# Fitting a nanobody to the helices of ATP synthase subunit delta

Helices that mix greasy and charged side chains pose an awkward chemical problem. A binder has to cover the leucines and isoleucines without stripping water from nearby glutamates and lysines and offering nothing in return. The target here was such a surface, on ATP synthase subunit delta from an unclassified Bacteroidota bacterium, and the binder was a 122-residue nanobody. All structures were generated by computer, and all effects on binding were predicted from them, not measured.

Target sequence: MPGSLIAKRYAKALFDFSLEMNHIEETKTDMELIISVCESNADFNQLLRSPVIRTEKKQKILRAIFGKELSDMSMRYLDIITRKNRESFIKQIAEEYIFAYKKFKNIFTIYFESATTITADIRKKVIELLEEQTKGSVELIEDVKKELLGGFVLNYDDYRYDASIAYQLKKLKKGSAEINLYVREL

Starting nanobody: QVQLQESGGGLVQAGGSLRLSCAAAGRTDGIVTMGWFRQAPGKEREFVGTMFWAVGITYYADSVKGRFIISRDNAKNTVYLQMNSLKPEDTAVYYCAAAVLNIAKYSLERYWGQGTQVTVSS

Predicted complex (target, then binder):
């Protein structure tokens, strides 16, 4: 929990500065690269957590890996968080930046599960409904889950809406038309 | 230390589709991105699209957005480029590209395939 709060503060600072400089798109791409590097190699994460590698050396290593790939702003930001001994949160900071970016752009990443692959027409109607409800742009991530028997499940952040036949048979559907968001415990 | 092999190129009429694939072999641990560039005769190599490998997020050049789709088979270290609604200006040699983290050298290294020809006729 404390690490998550630290990551949110650092990400907000980076986002606000990137916005002021009209640089949020480049910074977003830089953060995606950082996440991908962190996810691709466990030894890289161990390097970041190492208590025996001095801060100056960590800065040199990060500049050697990222210096040709990141914008100057993002690379200088990595230097800063490393000097402040926050380099172990680099992945979380990048994730929180992307969350802030999507919130600013009104982009809603919604995970859509269905019992079978949906048609392009149905997909379009689902996106239109979700954009009407969210008042933003929807990025739909689809997955097929045959155990649903029919219908669908939507997940957005901590919210879950289960409209599957499997769930409705279990719970008995109430009322008309309204979509009830379910807050998933963290 | 990483070898990239493209396949799937060929001749297609405008409006048609092709699917390119690129398999990575060798020391493929540490792949960070896999994607595609293209080069038309007499022009510089240009970005087409890429996937950030671990997270699956894709980015595309404006000229292909909505027409080309990058996907992957993670188990085979293979990236695909589904090219739809092809236009004559899509004619080029298509190159697979990967960025791979070499942690021992503290470097993010780029690798290229040999290329595969795509020709779109009117």
């Amino acid at each position: 929990m404390p690490g998550s709060l630290i990551a949110k503060r650092y990400a907000k600072a980076l986002f606000d500065f990137s916005l002021e400089m009209n640089h949020i798109e480049e910074t977003k791409t830089d953060m995606e690269l950082i996440i991908s590097v962190c996810e691709s190699n466990a030894d890289f994460n161990q390097l970041l957590r190492s208590p025996v590698i001095r801060t100056e050396k960590k800065q040199k290593i990060l500049r050697a890996i990222f210096g040709k790939e990141l914008s100057d702003m993002s690379m200088r930001y990595l230097d800063i968080i490393t000097r402040k001994n926050r380099e172990s949160f680099i992945k979380q900071i990048a994730e929180e930046y992307i969350f802030a970016y999507k919130k600013f752009k009104n982009i809603f990443t919604i995970y859509f599960e269905s019992a079978t692959t949906i048609t392009a027409d149905i997909r379009k109607k689902v996106i239109e409904l979700l954009e009407e409800q969210t008042k933003g742009s929807v990025e739909l991530i689809e997955d097929v889950k045959k155990e649903l028997l029919g219908g669908f499940v939507l997940n957005y952040d901590d919210y879950r809406y289960d409209a599957s036949i499997a769930y409705q048979l279990k719970k008995l559907k109430k009322g008309s038309a309204e979509i009830n968001l379910y807050v998933r415990e963290l | 230390q990483v070898q990239l092999q493209e396949s799937g190129g060929g001749l297609v009429q405008a409006g048609g589709s092709l699917r390119l694939s690129c398999a990575a072999a060798g020391r493929t641990d540490g792949i960070v991105t896999m994607g595609w560039f293209r080069q038309a005769p007499g022009k510089e190599r240009e970005f087409v699209g890429t996937m950030f490998w671990a997270v699956g997020i894709t980015y595309y050049a404006d000229s292909v957005k909505g027409r080309f789709i990058i996907s992957r088979d993670n188990a085979k270290n293979t990236v695909y480029l589904q090219m739809n609604s092809l236009k004559p200006e899509d004619t080029a040699v298509y190159y697979c590209a990967a960025a791979v983290l070499n942690i021992a050298k503290y470097s993010l290294e780029r690798y290229w395939g040999q290329g595969t020809q795509v020709t779109v006729s009117s």

Numbering runs sequentially along each chain, without an antibody scheme, and CDR1 to CDR3 are the nanobody's binding loops. A script chose the swaps, all in the nanobody. Each step was compared with the baseline, the best design up to that point.

## Step 1: F52T, V55H and Y59D

In CDR2, Phe52 lay against the target's Glu32, Leu33 and Ser36, and Val55 against Ile35. Tyr59 rested on Glu32 and hydrogen-bonded to Lys28. With these swaps, predicted binding suffered, and the baseline stayed.

His55 gained a hydrogen bond to the target's Glu39, but Thr52 only grazed Ser36, Asp59 had no steady partner, and the binder's Ile57 came off Glu32. Losing two aromatic rings probably cost more than the new bond repaid.

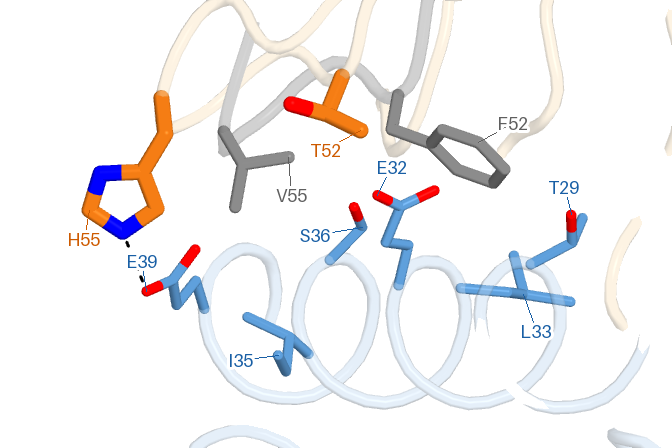
F52T and V55H near the target's Glu32, Ser36 and Glu39, with old side chains gray, new ones orange and target residues blue. Throughout, dashed lines are the polar contacts of just the one model drawn; the text counts only contacts that most of the models share.

## Step 2: I31S, V32L and I57N

In CDR1, Ile31 brushed the target's Ser40, while Val32 sat on Ser36 and Val37 and made a backbone hydrogen bond to Ser36. CDR2's Ile57 leaned on Glu32. The predicted effect on binding was strongly unfavorable, and the swaps were dropped.

The variant could not be placed reliably, leaving no contacts to read. Leucine may have been too long for valine's seat, though any of the swaps could have contributed.

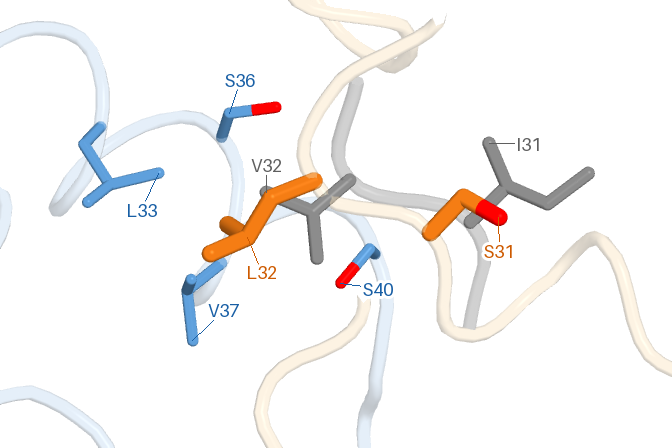
V32L and I31S overlaid on the baseline pose, near the target's Ser36, Val37 and Ser40.

## Step 3: T33N, S107K and L108E

CDR1's Thr33 skimmed the target's Leu33. In CDR3, Ser107 skimmed Ile65 and Leu108 packed against Leu33. Put simply, the variant was predicted to stick far less tightly, and it was discarded.

No trustworthy pose emerged. Burying new charges against the target's hydrophobic Leu33 and Ile65 would plausibly be expensive.

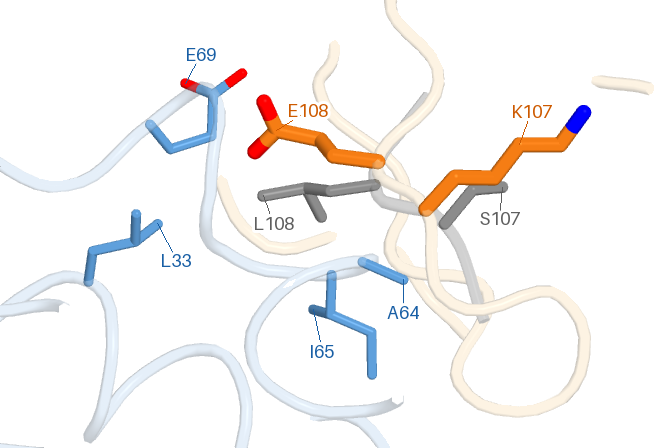
L108E and S107K overlaid on the baseline pose, near the target's Leu33, Ile65 and Glu69.

## Step 4: I103L and S107A

CDR3's Ile103 covered the target's Asn41, Asp43 and Phe44, and Ser107 lay at the edge of Ile65. The predicted consequence was roughly preserved binding, so the baseline stood.

Leu103 kept Asp43 and Phe44 but lost Asn41, Ala107 grazed Ala64 and Ile65, and the binder's Tyr106 slipped off Leu47. Leucine's similar size and greasiness probably let it stand in for isoleucine.

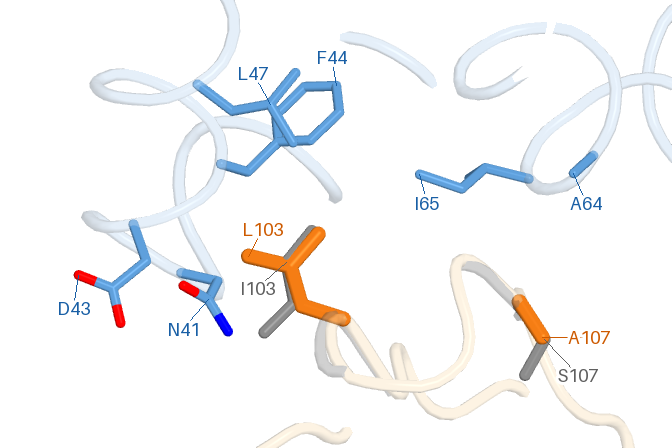
I103L and S107A near the target's Asp43, Phe44, Ala64 and Ile65.

## Step 5: L101I, I103T and S107V

In CDR3, Leu101 touched the target's Asn41, Phe44 and Ile65, Ile103 shared Asn41 and Phe44 and reached Asp43, and Ser107 brushed Ile65. With these swaps applied, binding was expected to weaken sharply, and they were left behind.

The modelling found no convincing arrangement. Reshaping one side chain over the target's Phe44 while making another smaller and more polar may have spoiled the fit.

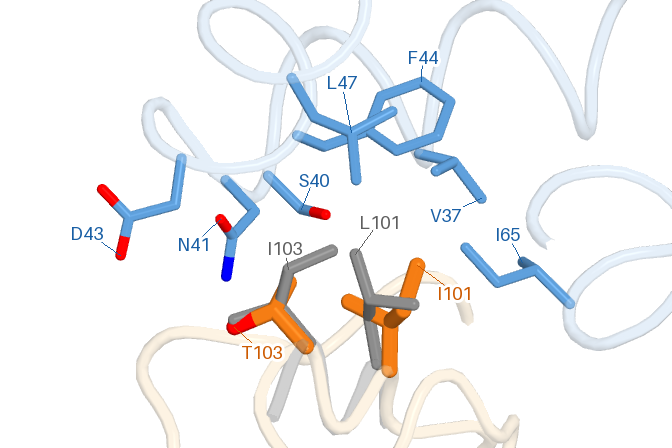
L101I and I103T overlaid on the baseline pose, near the target's Asn41, Phe44 and Ile65.

## Step 6: A54L and Y59D

CDR2's Ala54 sat against the target's Glu39, and Tyr59 engaged Lys28 and Glu32. Here predicted binding suffered badly, and neither swap was kept.

There was no dependable pose. Leucine may have crowded the helix, and aspartate would have brought a negative charge near the target's Glu32.

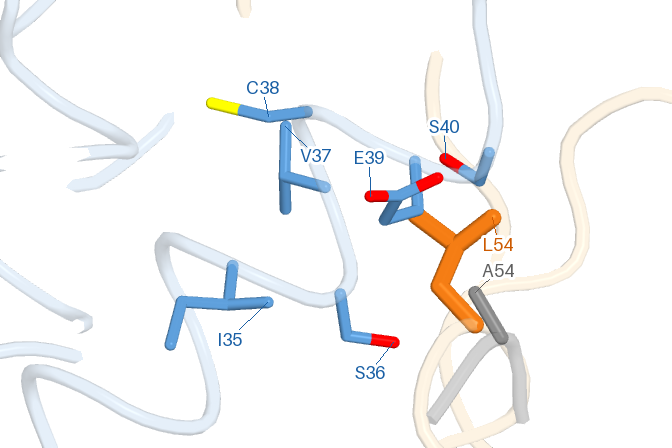
A54L overlaid on the baseline pose, near the target's Ser36, Glu39 and Ser40.

## Step 7: I31V, I103P and Y106F

CDR1's Ile31 lay lightly on the target's Ser40. In CDR3, Ile103 covered Asn41, Asp43 and Phe44, and Tyr106 covered Leu47 and Ile61. The computed verdict on binding was heavily unfavorable, so the baseline held.

The complex could not be modelled with confidence. Proline restricts the backbone and may have distorted CDR3, but the two milder swaps could not be cleared.

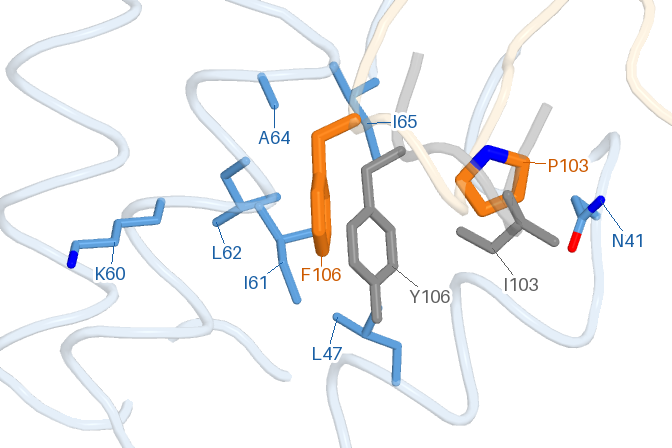
Y106F and I103P overlaid on the baseline pose, near the target's Asn41, Leu47 and Ile61.

## Step 8: I31T and Y59I

CDR1's Ile31 made only glancing contact with the target's Ser40, whereas CDR2's Tyr59 lay on Glu32 and bonded to Lys28. In short, the variant was predicted to hold on much less tightly, and it was set aside.

Its placement was uncertain. Isoleucine lacks tyrosine's flat ring and hydroxyl, which may have mattered on this charged stretch.

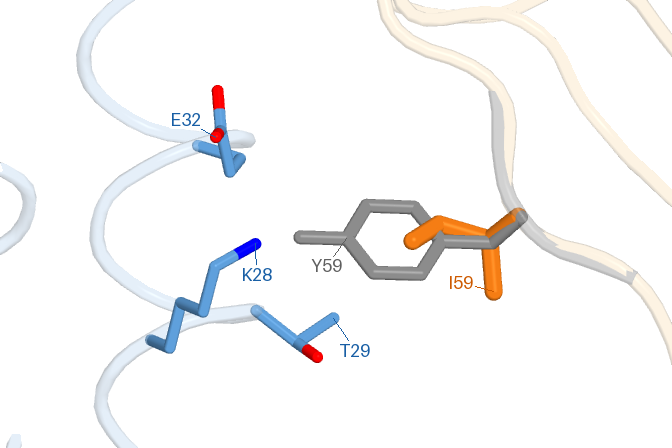
Y59I overlaid on the baseline pose, near the target's Lys28, Thr29 and Glu32.

## Step 9: F52H, I57N and R110K

In CDR2, Phe52 covered the target's Glu32, Leu33 and Ser36, and Ile57 touched Glu32. CDR3's Arg110 formed a salt bridge with Glu69. The predicted consequence was strengthened binding, and this became the baseline.

The pose shifted. His52 hydrogen-bonded to the target's Glu39 and the backbone of Glu32, and packed along Glu32, Ile35 and Ser36. Asn57 only grazed Glu39, and Lys110 only grazed Glu69. The binder's Ala54 gained contact with Ser40, Val55 with Glu39 and Leu108 with Val37, while Val32 lost its backbone bond.

A polar ring probably suited this polar stretch better than phenylalanine, though no swap was tested alone.

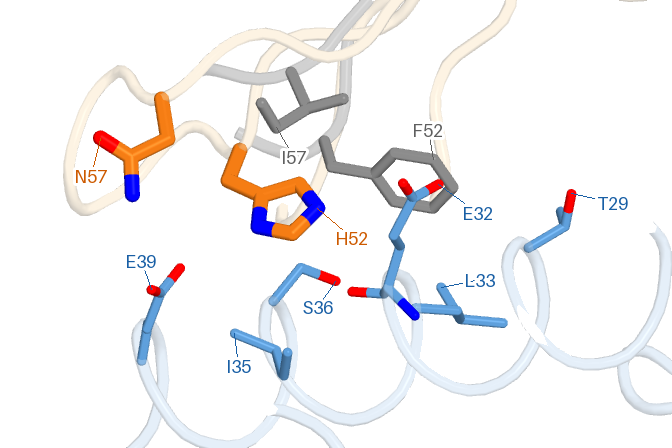
F52H and I57N near the target's Glu32, Ile35, Ser36 and Glu39.

## Step 10: H52N and K110R

CDR2's His52 bridged the target's Glu32 and Glu39 and lay along Ile35 and Ser36, while CDR3's Lys110 hardly reached Glu69. With both swaps applied, binding was expected to strengthen, and both were carried forward.

Asn52 gave up the target's Glu32 and Ile35 but kept the packing on Ser36 and the bond to Glu39. Arg110 restored the salt bridge with Glu69. Arginine's longer reach may explain the gain, with asparagine preserving the useful part of histidine's role.

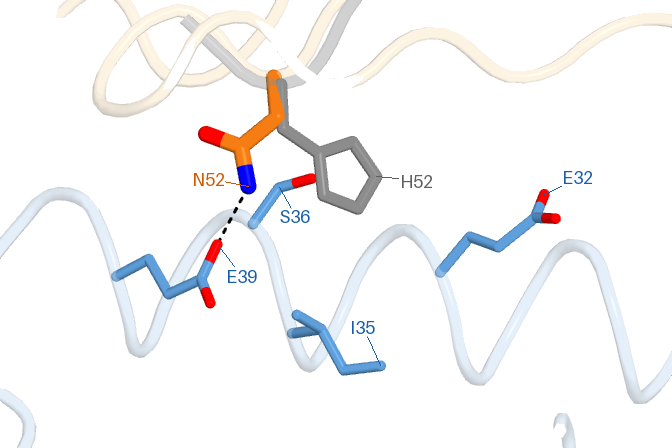
H52N near the target's Glu32, Ile35, Ser36 and Glu39.

## Step 11: V55S, N57I and I103L

In CDR2, Val55 rested on the target's Glu39 and Asn57 brushed it. CDR3's Ile103 lay on Asp43 and Phe44. Predicted binding was essentially unaffected, and the baseline was retained.

Ser55 grazed the target's Glu39, and Ile57 found no steady partner. Leu103 kept isoleucine's contacts, though the binder's Tyr106 again lost Leu47. Positions 55 and 57 seemed to contribute little in this pose.

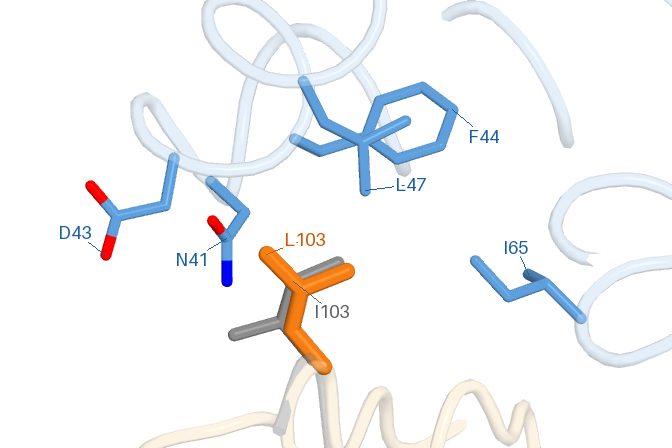
I103L near the target's Asn41, Asp43 and Phe44.

## Step 12: V55S, A99F and E109K

CDR2's Val55 leaned on the target's Glu39, while CDR3's Ala99 and Glu109 had no steady contacts. The predicted effect on binding was favorable, and all three swaps entered the baseline.

Phe99 packed against the target's Leu33 and Glu69. Ser55 only brushed Glu39, and Lys109 made no lasting contact. The binder's Thr33 gained a hydrogen bond to Ser36 and its framework Phe47 settled on Thr29, while Val32 left Ser36.

The new ring probably filled unused space. Lys109 might also have helped from a distance, given the target's nearby acidic residues.

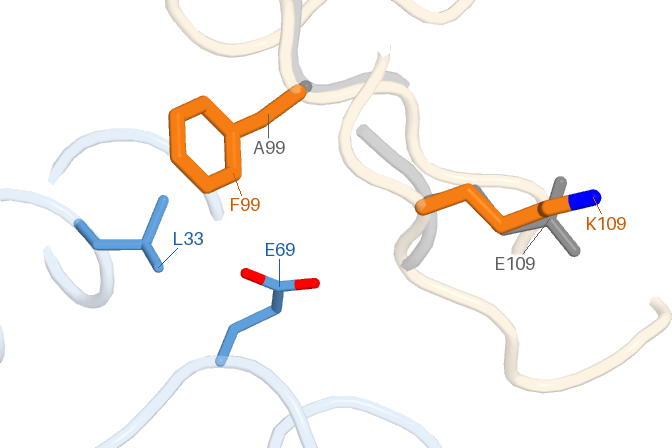
A99F and E109K with the target's Leu33 and Glu69.

## Step 13: N52S, Y106R and R110G

CDR2's Asn52 touched the target's Ser36 and bonded to Glu39. In CDR3, Tyr106 covered Leu47 and Ile61, and Arg110 paired with Glu69. Simply put, the variant was predicted to stick far less tightly, and it went no further.

No credible pose was found. Serine may have been too short to reach the target's Glu39, glycine could form no salt bridge, and arginine brought charge to a greasy patch.

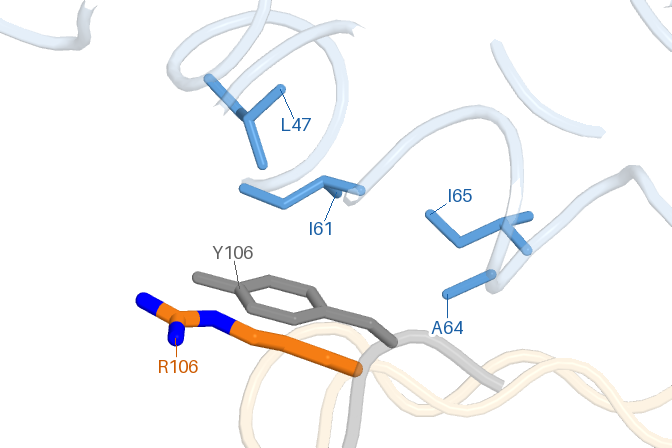
Y106R overlaid on the baseline pose, near the target's Leu47, Ile61 and Ile65.

## Step 14: S55N, L101N and L108V

CDR2's Ser55 skimmed the target's Glu39. In CDR3, Leu101 touched Asn41, and Leu108 nestled among Leu33, Val37, Ile65, Phe66 and Glu69. The predicted consequence was greatly weakened binding, so the baseline remained.

The variant had no reliable placement. Valine may have underfilled the hydrophobic pocket, and Asn101 would have removed more nonpolar surface nearby.

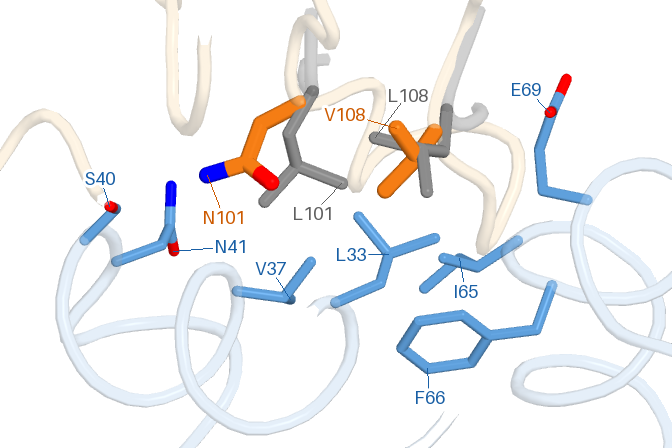
L108V and L101N overlaid on the baseline pose, near the target's Leu33, Val37, Asn41 and Phe66.

## Step 15: Y59S, I103V and R110Y

CDR2's Tyr59 lay on the target's Glu32. In CDR3, Ile103 covered Asn41, Asp43 and Phe44, and Arg110 held Glu69. With these swaps, binding was expected to weaken severely, and none was adopted.

The pose was too uncertain to interpret. Two smaller side chains and a lost positive charge may each have taken a toll.

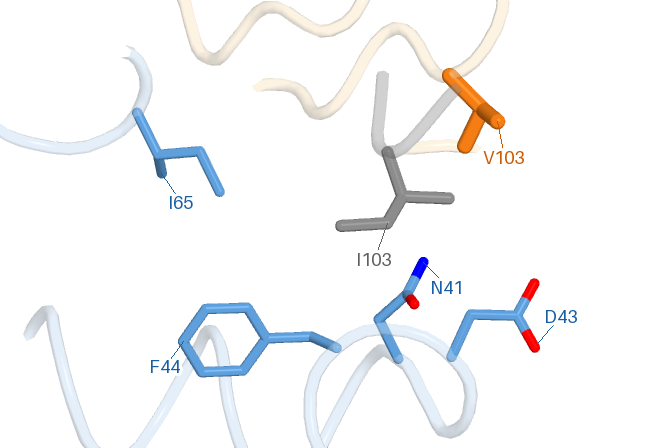
I103V overlaid on the baseline pose, near the target's Asn41, Asp43 and Phe44.

## Step 16: Y106I and L108I

In CDR3, Tyr106 rested on the target's Leu47 and Ile61, and Leu108 filled the pocket of Leu33, Val37, Ile65, Phe66 and Glu69. On this pair, predicted binding suffered greatly, and the baseline was unchanged.

No well-supported complex resulted. Both replacements were hydrophobic, suggesting that shape mattered at one or both positions: isoleucine lacks tyrosine's ring and branches closer to the backbone than leucine.

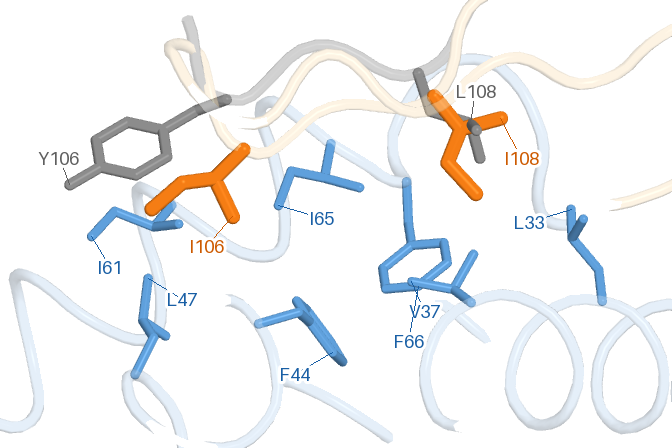
L108I and Y106I overlaid on the baseline pose, near the target's Leu33, Leu47, Ile61 and Phe66.

## The best design

The step 12 design was the best overall, carrying F52N, V55S, I57N, A99F and E109K. It was predicted to bind far better than the start, with a confidently modelled interface.

Final nanobody: QVQLQESGGGLVQAGGSLRLSCAAAGRTDGIVTMGWFRQAPGKEREFVGTMNWASGNTYYADSVKGRFIISRDNAKNTVYLQMNSLKPEDTAVYYCAAFVLNIAKYSLKRYWGQGTQVTVSS

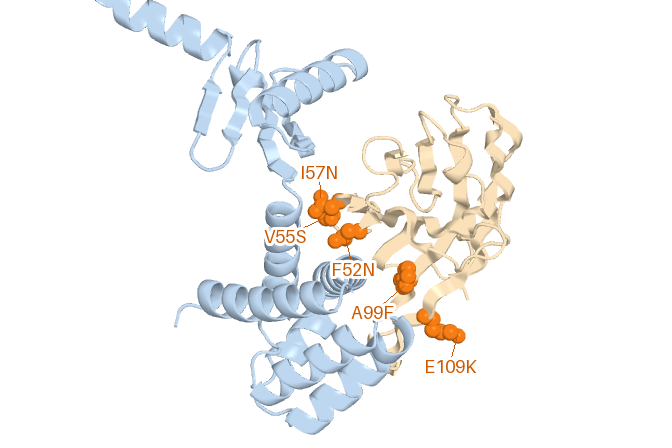
The whole final complex, with the target pale blue, the binder pale orange and side chains that differ from the start as orange spheres.

## What this target wants

The predictions favored a hydrophobic core built from CDR3. That meant Leu108 in the target's pocket around Leu33, Val37, Ile65 and Phe66, with Phe99 also covering Leu33. It also meant Tyr106 on Leu47 and Ile61, Leu101 beside Asn41, and isoleucine or leucine at 103 over Phe44.

Around that core, they favored polar partners with enough reach: Asn52 for the target's Glu39, Thr33 for Ser36 and Arg110 for Glu69. The binder's Val32, small Ala54 and aromatic Tyr59 lay along the same helix as Glu39. Its framework contributed Phe47 on Thr29, and Asp62, which bonded to the target's Tyr101 and Lys105 despite a like charge nearby at Glu25. Binder positions 55 and 57 looked more forgiving.

The predictions disfavored charges against the greasy patches, smaller side chains or proline at 103, loss of the positive charge at 110, and every variant that replaced Leu101, Leu108, Tyr59 or Tyr106. Because swaps always came in groups, these are patterns across variants, and no single residue's effect was isolated.